# Exploring a minibinder's interface with a DUF2190 family protein

Target, a DUF2190 family protein: MASFVQAANGSVGSNPASPSPVSVYTVPATQQSVITGIAATNKTGFNLPVQIWVDKGGADLWIAKDVHLQPGAVTNIEGADKMVLAAGDIVKADARRITADGDAFSIVVSVYEDV

Starting binder, 94 residues: SNHLSEKQLLEILEKFLIILIEELKGSEEAEKLLDKFLKELQNIFNKHKKSISVKDMIKEIKKVAKKVKKEKKKISKKFEKRIKELLDFVKKQQ

The two are predicted to dock like this:
Amino acid sequence: MASFVQAANGSVGSNPASPSPVSVYTVPATQQSVITGIAATNKTGFNLPVQIWVDKGGADLWIAKDVHLQPGAVTNIEGADKMVLAAGDIVKADARRITADGDAFSIVVSVYEDV
Amino acid sequence: SNHLSEKQLLEILEKFLIILIEELKGSEEAEKLLDKFLKELQNIFNKHKKSISVKDMIKEIKKVAKKVKKEKKKISKKFEKRIKELLDFVKKQQ
């Protein structure tokens, strides 16, 4: 039964000396999902380059590569809607930063699940 | 000489990172260079976050910019302009 679902991570960190991306949303087994939107909020005082992609278990499919978020702004990620995801696909995110921290931006992935 | 706070140092290096991202994109080789120079900027931050002079910060920026020019064959005029603007920003912190 298809339903609208949101997956969120309120504290996405940085990618300093060792990349530490977060898994925001994993497509449930035996299902397909459609992304209906992605919004990200830059929590830093600096222009923040963020990366958002789909990990398909061997190759990354980029949603946004080094998209710059303005300080304190909520940004809707253009072009993310209507992307079809297969079972086991993972929406991942991180940011490039000088300092390590675990709280650079927040992200919400809106999904039409079990399509 | 005038010394930079940790916050000022971080702001300068974050601005420098944006310059590097814009110059070092569009190929796998450029991305590898970006990762290398990101690590160099992180090392500068960690080494100097207690204190660095404006003069020494200018030297660090020039050193990294020179390495970028040496390792990437084609450097845009925009890169040179933005490095000059970054150096001017650092000088205003005096």
């Amino acid at each position: 039964m298809a339903s609208f679902v949101q997956a969120a991570n309120g504290s996405v960190g940085s990618n300093p000396a060792s990349p530490s991306p977060v898994s925001v949303y994993t497509v449930p087994a035996t299902q397909q999902s459609v992304i209906t939107g992605i919004a990200a909020t830059n929590k830093t005082g600096f222009n923040l380059p963020v990366q958002i992609w789909v990990d398909k278990g061997g190759a990354d499919l980029w949603i946004a590569k080094d998209v710059h978020l303005q300080p304190g702004a909520v940004t809707n990620i253009e072009g993310a809607d209507k992307m079809v995801l297969a079972a086991g696909d993972i929406v991942k995110a991180d940011a490039r930063r000088i300092t390590a921290d675990g709280d650079a931006f927040s992200i919400v992935v809106s999904v039409y699940e079990d399509v | 000489s005038n010394h930079l706070s940790e916050k000022q140092l971080l702001e300068i290096l974050e601005k420098f990172l944006i310059i590097l991202i814009e110059e070092l994109k569009g190929s796998e080789e450029a991305e590898k260079l970006l990762d290398k120079f990101l690590k160099e900027l992180q090392n500068i931050f960690n080494k100097h976050k207690k204190s660095i002079s404006v003069k020494d910060m200018i030297k660090e920026i020039k050193k990294v910019a020179k390495k970028v020019k040496k390792e990437k064959k084609k450097i845009s005029k925009k890169f040179e302009k933005r490095i000059k603007e970054l150096l001017d920003f650092v000088k205003k912190q005096q």

The target site combines strand residues P49, K65 and D66 with loops carrying S14 to A17, F46, and R96 to A100. The binder meets it with helices 1 and 2.

All structures and outcomes here are computed predictions, not experimental measurements. Each mutant is made from and compared with the parent, the best design so far. Edited positions always belong to the binder.

## E11I

Q: E11 in helix 1 rests against target F46. What does E11I do to target engagement?

A: Engagement is predicted to strengthen, and E11I is carried forward. Isoleucine keeps the contact and probably suits the aromatic ring better than a charged group does. Binder L38 also gains contact with target R96.

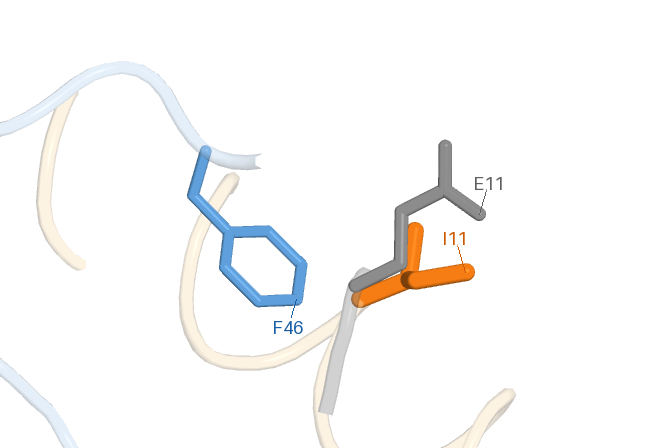
E11I beside target F46, with the old side chain gray, the new one orange and the target blue. These views use one predicted model apiece and draw its polar contacts as dashes; the description keeps to bonds found in a majority of the models.

## E14N+I18D+E60Q

Q: In helix 1, E14 touches target F46 and I98, hydrogen-bonding to the latter's backbone, while I18 meets target P49 and H68. E60 in helix 3 has no lasting contact. Does E14N+I18D+E60Q favour binding or disfavour it?

A: The prediction disfavours it. N14 keeps the hydrogen bond and D18 pairs with target R97, but the binder shifts. Its I21 leaves target P49 and D66, which may outweigh the gains.

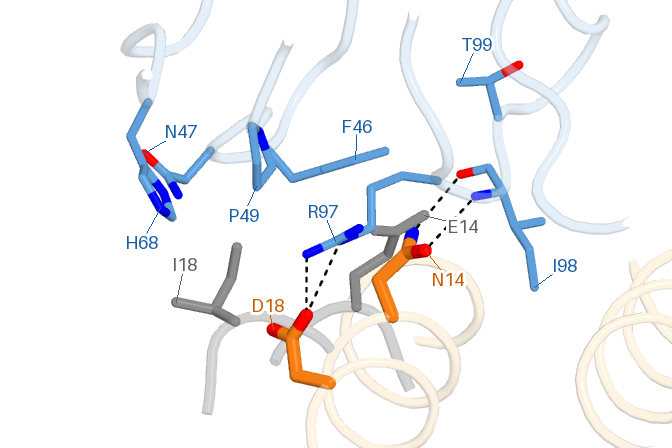
E14N and I18D with target F46, P49, H68, R97 and I98.

## I21F

Q: I21 in helix 1 sits against target P49, D66 and R96. Should I21F go into affinity maturation?

A: Not in this parent; it is expected to undermine binding severely. The ring exchanges target R96 for H68, and binder L17 and L34 also lose that arginine. The larger side chain may fit poorly among its present neighbours.

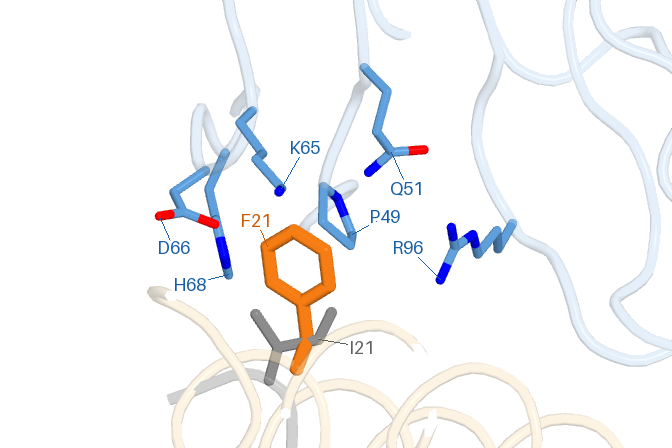
I21F with target P49, D66, H68 and R96.

## I18D

Q: I18 lies on target P49 and H68. Is the single mutant I18D a stronger or weaker binder than the parent?

A: Much weaker, as modelled, with no reliable bound arrangement. Replacing a hydrophobic contact with a charge seems costly when the rest of the helix is unchanged.

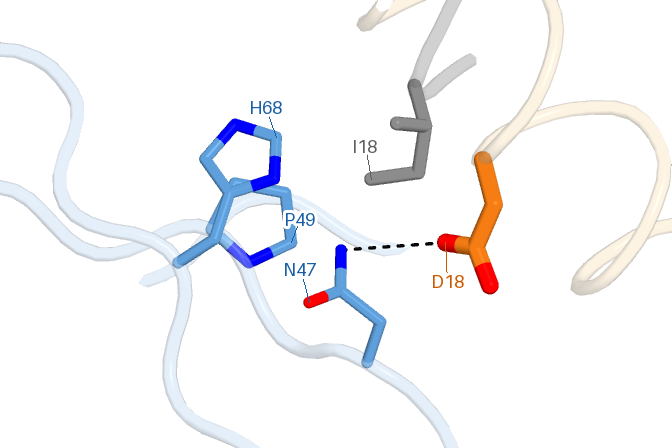
I18D with target N47, P49 and H68.

## F45M

Q: F45 in helix 2 covers target I98 and T99. What is the consequence of F45M for engagement?

A: Predicted engagement is far weaker, and the binder's placement becomes uncertain. Flexible methionine may be a poor substitute for the ring's broad, rigid face.

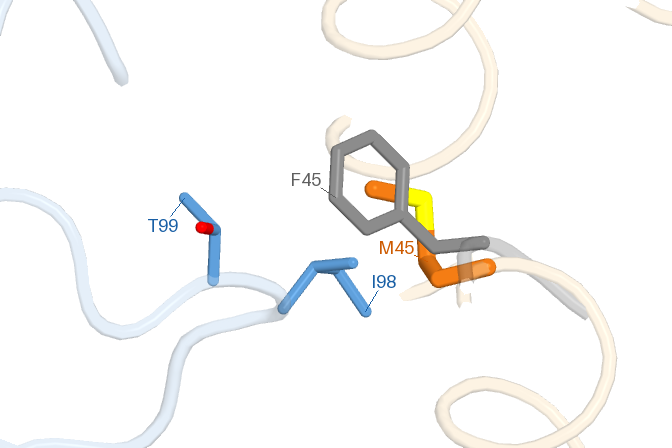
F45M overlaid on the parent's pose, with target I98 and T99.

## L10R

Q: L10 in helix 1 nestles among target F46, I98 and T99. Does L10R favour binding or disfavour it?

A: It disfavours predicted binding. Arginine hydrogen-bonds to target T99 and forms a salt bridge with target D101, but leaves I98 and approaches the target's positive R97. The polar gains apparently cannot repay the lost packing and added repulsion.

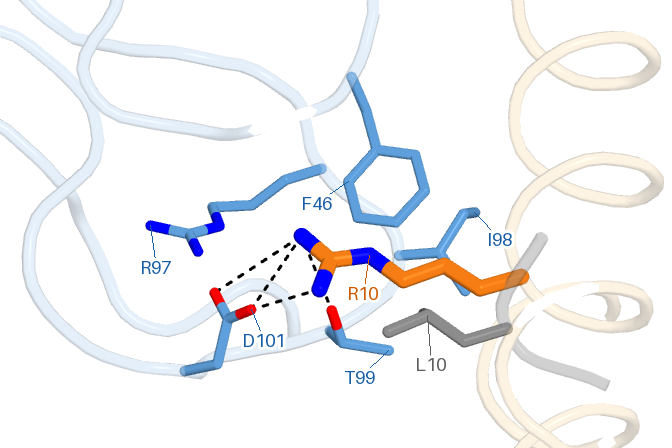
L10R with target F46, R97, I98, T99 and D101.

## I18L

Q: I18 contacts target P49 and H68. Should I18L go into affinity maturation?

A: Optional; computed binding is about the same, and the parent stays. Leucine keeps target P49 and trades H68 for N47, suggesting that a similar hydrophobic side chain serves equally well.

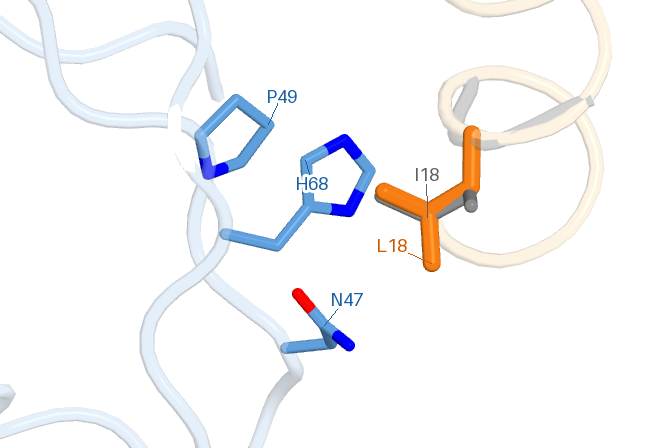
I18L with target N47, P49 and H68.

## L10F

Q: L10 touches target F46, I98 and T99. Is the L10F mutant stronger or weaker than the parent?

A: It is predicted to bind far more weakly. Phenylalanine keeps target F46 and T99 but, like arginine, loses I98. Leucine's shape seems to matter as well as its hydrophobicity.

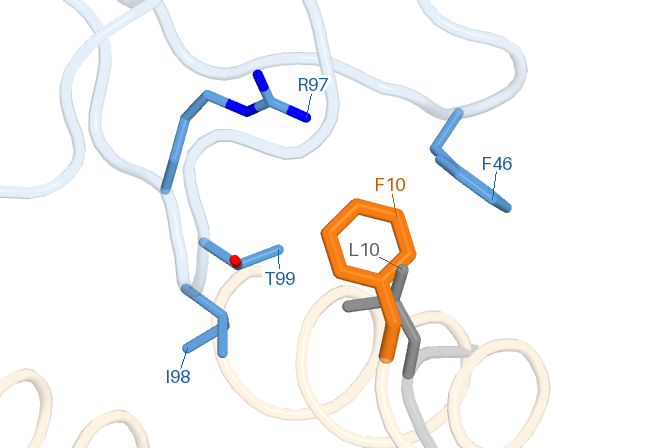
L10F with target F46, R97, I98 and T99.

## D35Y

Q: D35 in helix 2 forms a salt bridge with target R96. How does D35Y affect engagement?

A: Modelled engagement drops sharply, leaving no dependable pose to inspect. Tyrosine removes the negative charge and adds bulk, and either could be responsible.

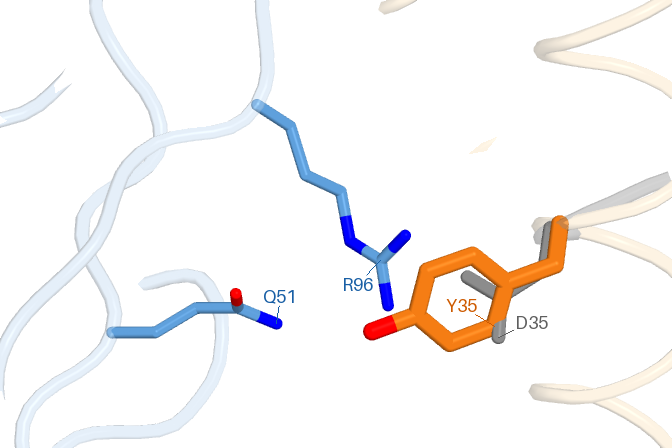
D35Y overlaid on the parent's pose, with target Q51 and R96.

## I11W+E14Y+Q42V

Q: I11 and E14 both touch target F46, and E14 also holds target I98 through packing and a hydrogen bond. Q42 in helix 2 grazes target P16, A17 and I98. Does I11W+E14Y+Q42V favour binding or disfavour it?

A: It strongly disfavours computed binding, and the binder cannot be placed reliably. Two large rings may crowd target F46, but no single edit can be blamed.

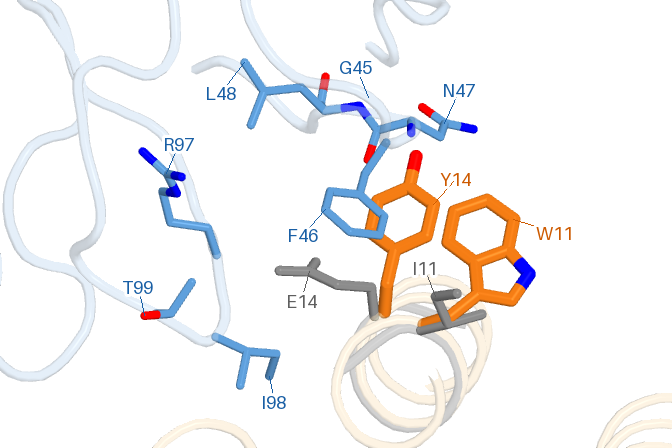
E14Y and I11W overlaid on the parent's pose, with target F46, R97 and I98.

## E14D+I18E+K39H

Q: E14 meets target F46 and I98, I18 meets target P49 and H68, and K39 in helix 2 brushes target A17. Should E14D+I18E+K39H advance?

A: No; expected binding suffers greatly, and no trustworthy pose emerges. The shorter D14 might miss its hydrogen bond, or E18 might spoil hydrophobic packing, but these effects cannot be separated.

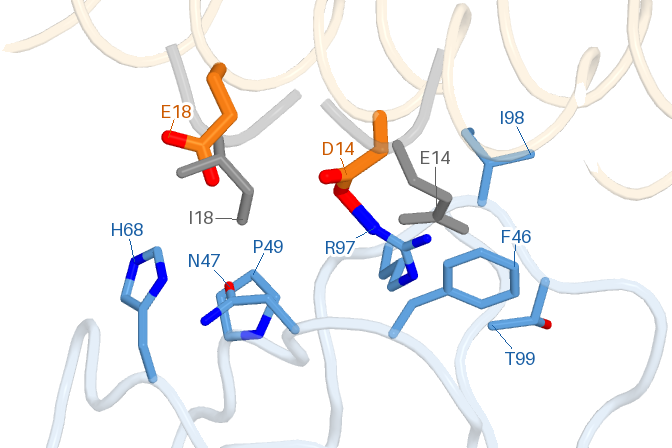
E14D and I18E with target F46, P49, H68, R97 and I98.

## F45Y

Q: F45 rests on target I98 and T99. Does F45Y make a stronger or weaker binder than the parent?

A: A weaker one, by prediction. Tyrosine touches the same residues, so the contacts do not explain the loss. Its hydroxyl may be costly to shield from water.

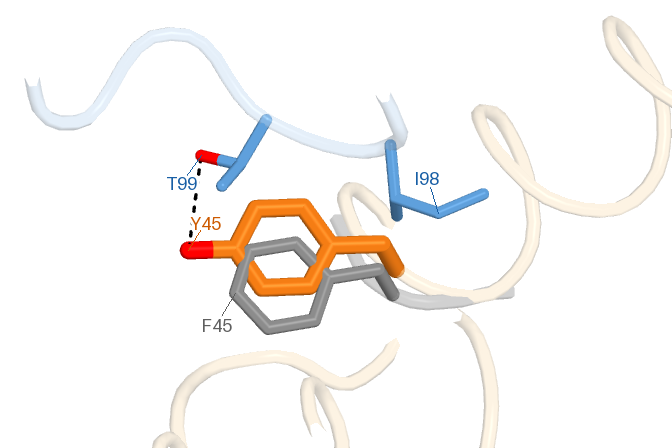
F45Y with target I98 and T99.

## E14N+L17A+I18D

Q: Along helix 1, E14 contacts target F46 and I98, L17 lies across target R96, R97 and I98, and I18 meets target P49 and H68. What does E14N+L17A+I18D do to engagement?

A: Predicted engagement is stronger, and all three edits join the parent. N14 hydrogen-bonds to target R97 and the I98 backbone. D18 forms a salt bridge with that arginine, which binder A17 only skims. Binder Q42 gains a hydrogen bond to the target T99 backbone, while binder I21 loses target R96.

Since E14N+I18D+E60Q fares worse with L17 present, alanine plausibly makes room for the polar network. L17A is not tested alone, however.

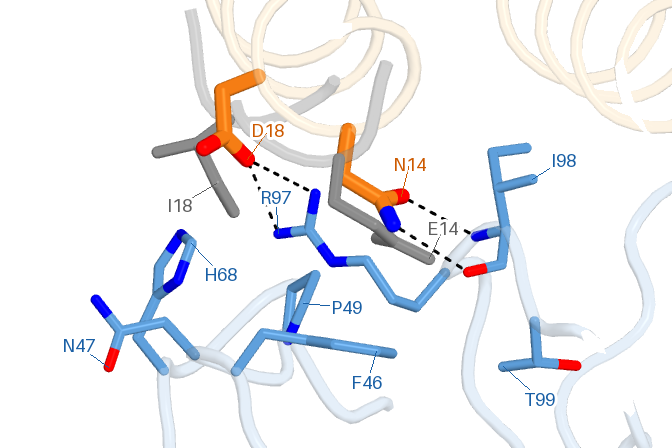
E14N and I18D with target F46, P49, R97, I98 and T99.

## E6Y

Q: E6 in helix 1 makes glancing contact with target A100. Does E6Y favour binding or disfavour it?

A: It disfavours modelled binding. Tyrosine finds no stable partner on the target, and so small a contact change leaves the cause unclear.

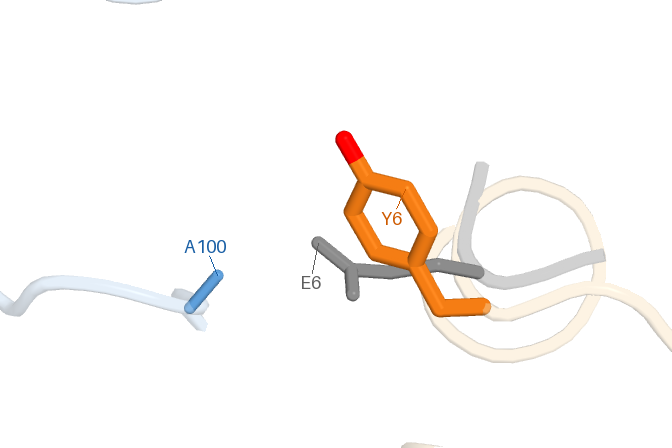
E6Y with target A100.

## I21K+L38W+Q42Y

Q: I21 touches target P49 and D66. In helix 2, L38 meets target P16 and R96, while Q42 contacts target P16, A17 and I98 and hydrogen-bonds to the T99 backbone. Should I21K+L38W+Q42Y advance?

A: No; it is predicted to undermine binding severely. K21 pairs with target D66 but nears the positive R97, W38 moves onto that arginine, and Y42 lacks the backbone hydrogen bond. Binder N14 loses its hydrogen bonds to target R97, and binder E31 its salt bridge to target K65. Together, the edits appear to disrupt the polar network.

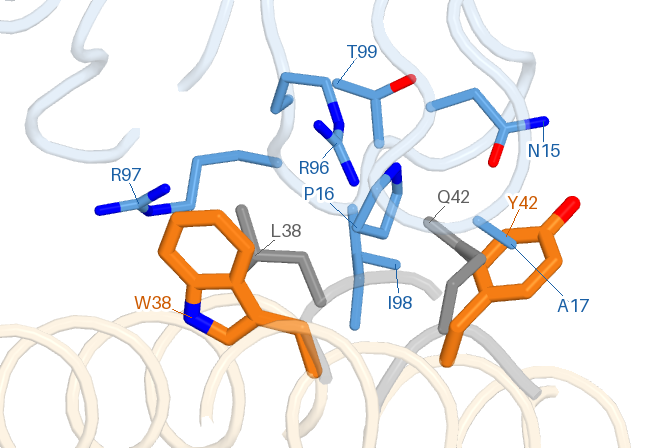
Q42Y and L38W with target P16, A17, R96, R97 and T99.

## I21F

Q: I21 now touches target P49 and D66. Is I21F stronger or weaker than this parent?

A: Predicted binding is stronger, and the edit is kept. Phenylalanine retains both contacts and reaches target R96, while binder N14 gains target F46. The same edit is strongly unfavourable before E14N+L17A+I18D, so that trio changes what fits here. Perhaps the small binder A17, one helical turn away, leaves space for the ring.

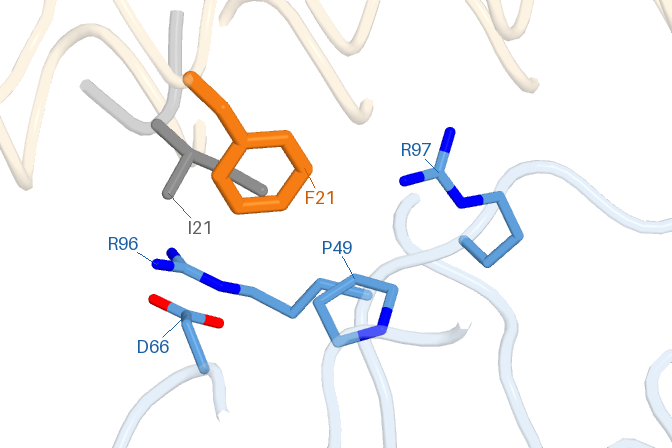
I21F with target P49, D66, R96 and R97.

## E11I+E14N+L17A+I18D+I21F

The best design overall: SNHLSEKQLLIILNKFADILFEELKGSEEAEKLLDKFLKELQNIFNKHKKSISVKDMIKEIKKVAKKVKKEKKKISKKFEKRIKELLDFVKKQQ

It is predicted to bind far better than the starting design, with a confidently modelled interface.

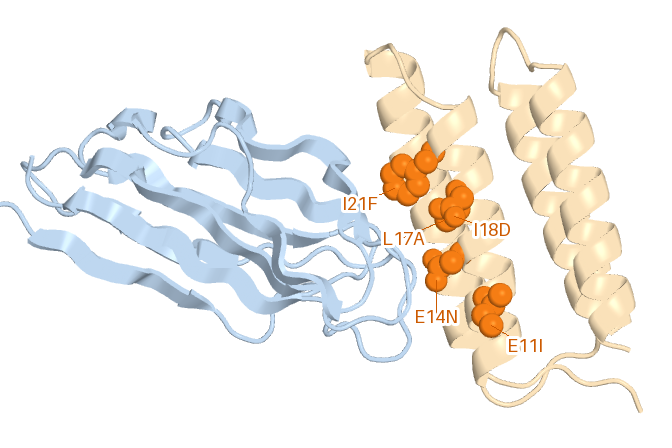
The final complex, with the target pale blue, the binder pale orange and side chains that differ from the start as orange spheres.

## What this target wants from a binder

The predictions favour closely fitted hydrophobic side chains around target F46 and I98: leucine at binder position 10, isoleucine at 11 and phenylalanine at 45. Binder L41 also touches this patch, though it is untested.

They also favour polar partners for the target's arginines. Binder N14 and D18 engage target R97, while binder E31 and D35 pair with target R96. Binder L38 and Q42 reach the target loop around P16, and the glutamine also hydrogen-bonds to the target T99 backbone.

Neighbouring positions are best chosen together. Aspartate at 18 and phenylalanine at 21 are favoured in designs carrying N14 and a small A17, yet each is strongly disfavoured alone beside E14 and L17.

The predictions argue against arginine or phenylalanine at binder position 10, methionine or tyrosine at 45, tyrosine at 6 or 35, and lysine at 21 combined with bulky rings at 38 and 42. A new salt bridge is not enough to improve predicted binding when it costs established packing or hydrogen bonds.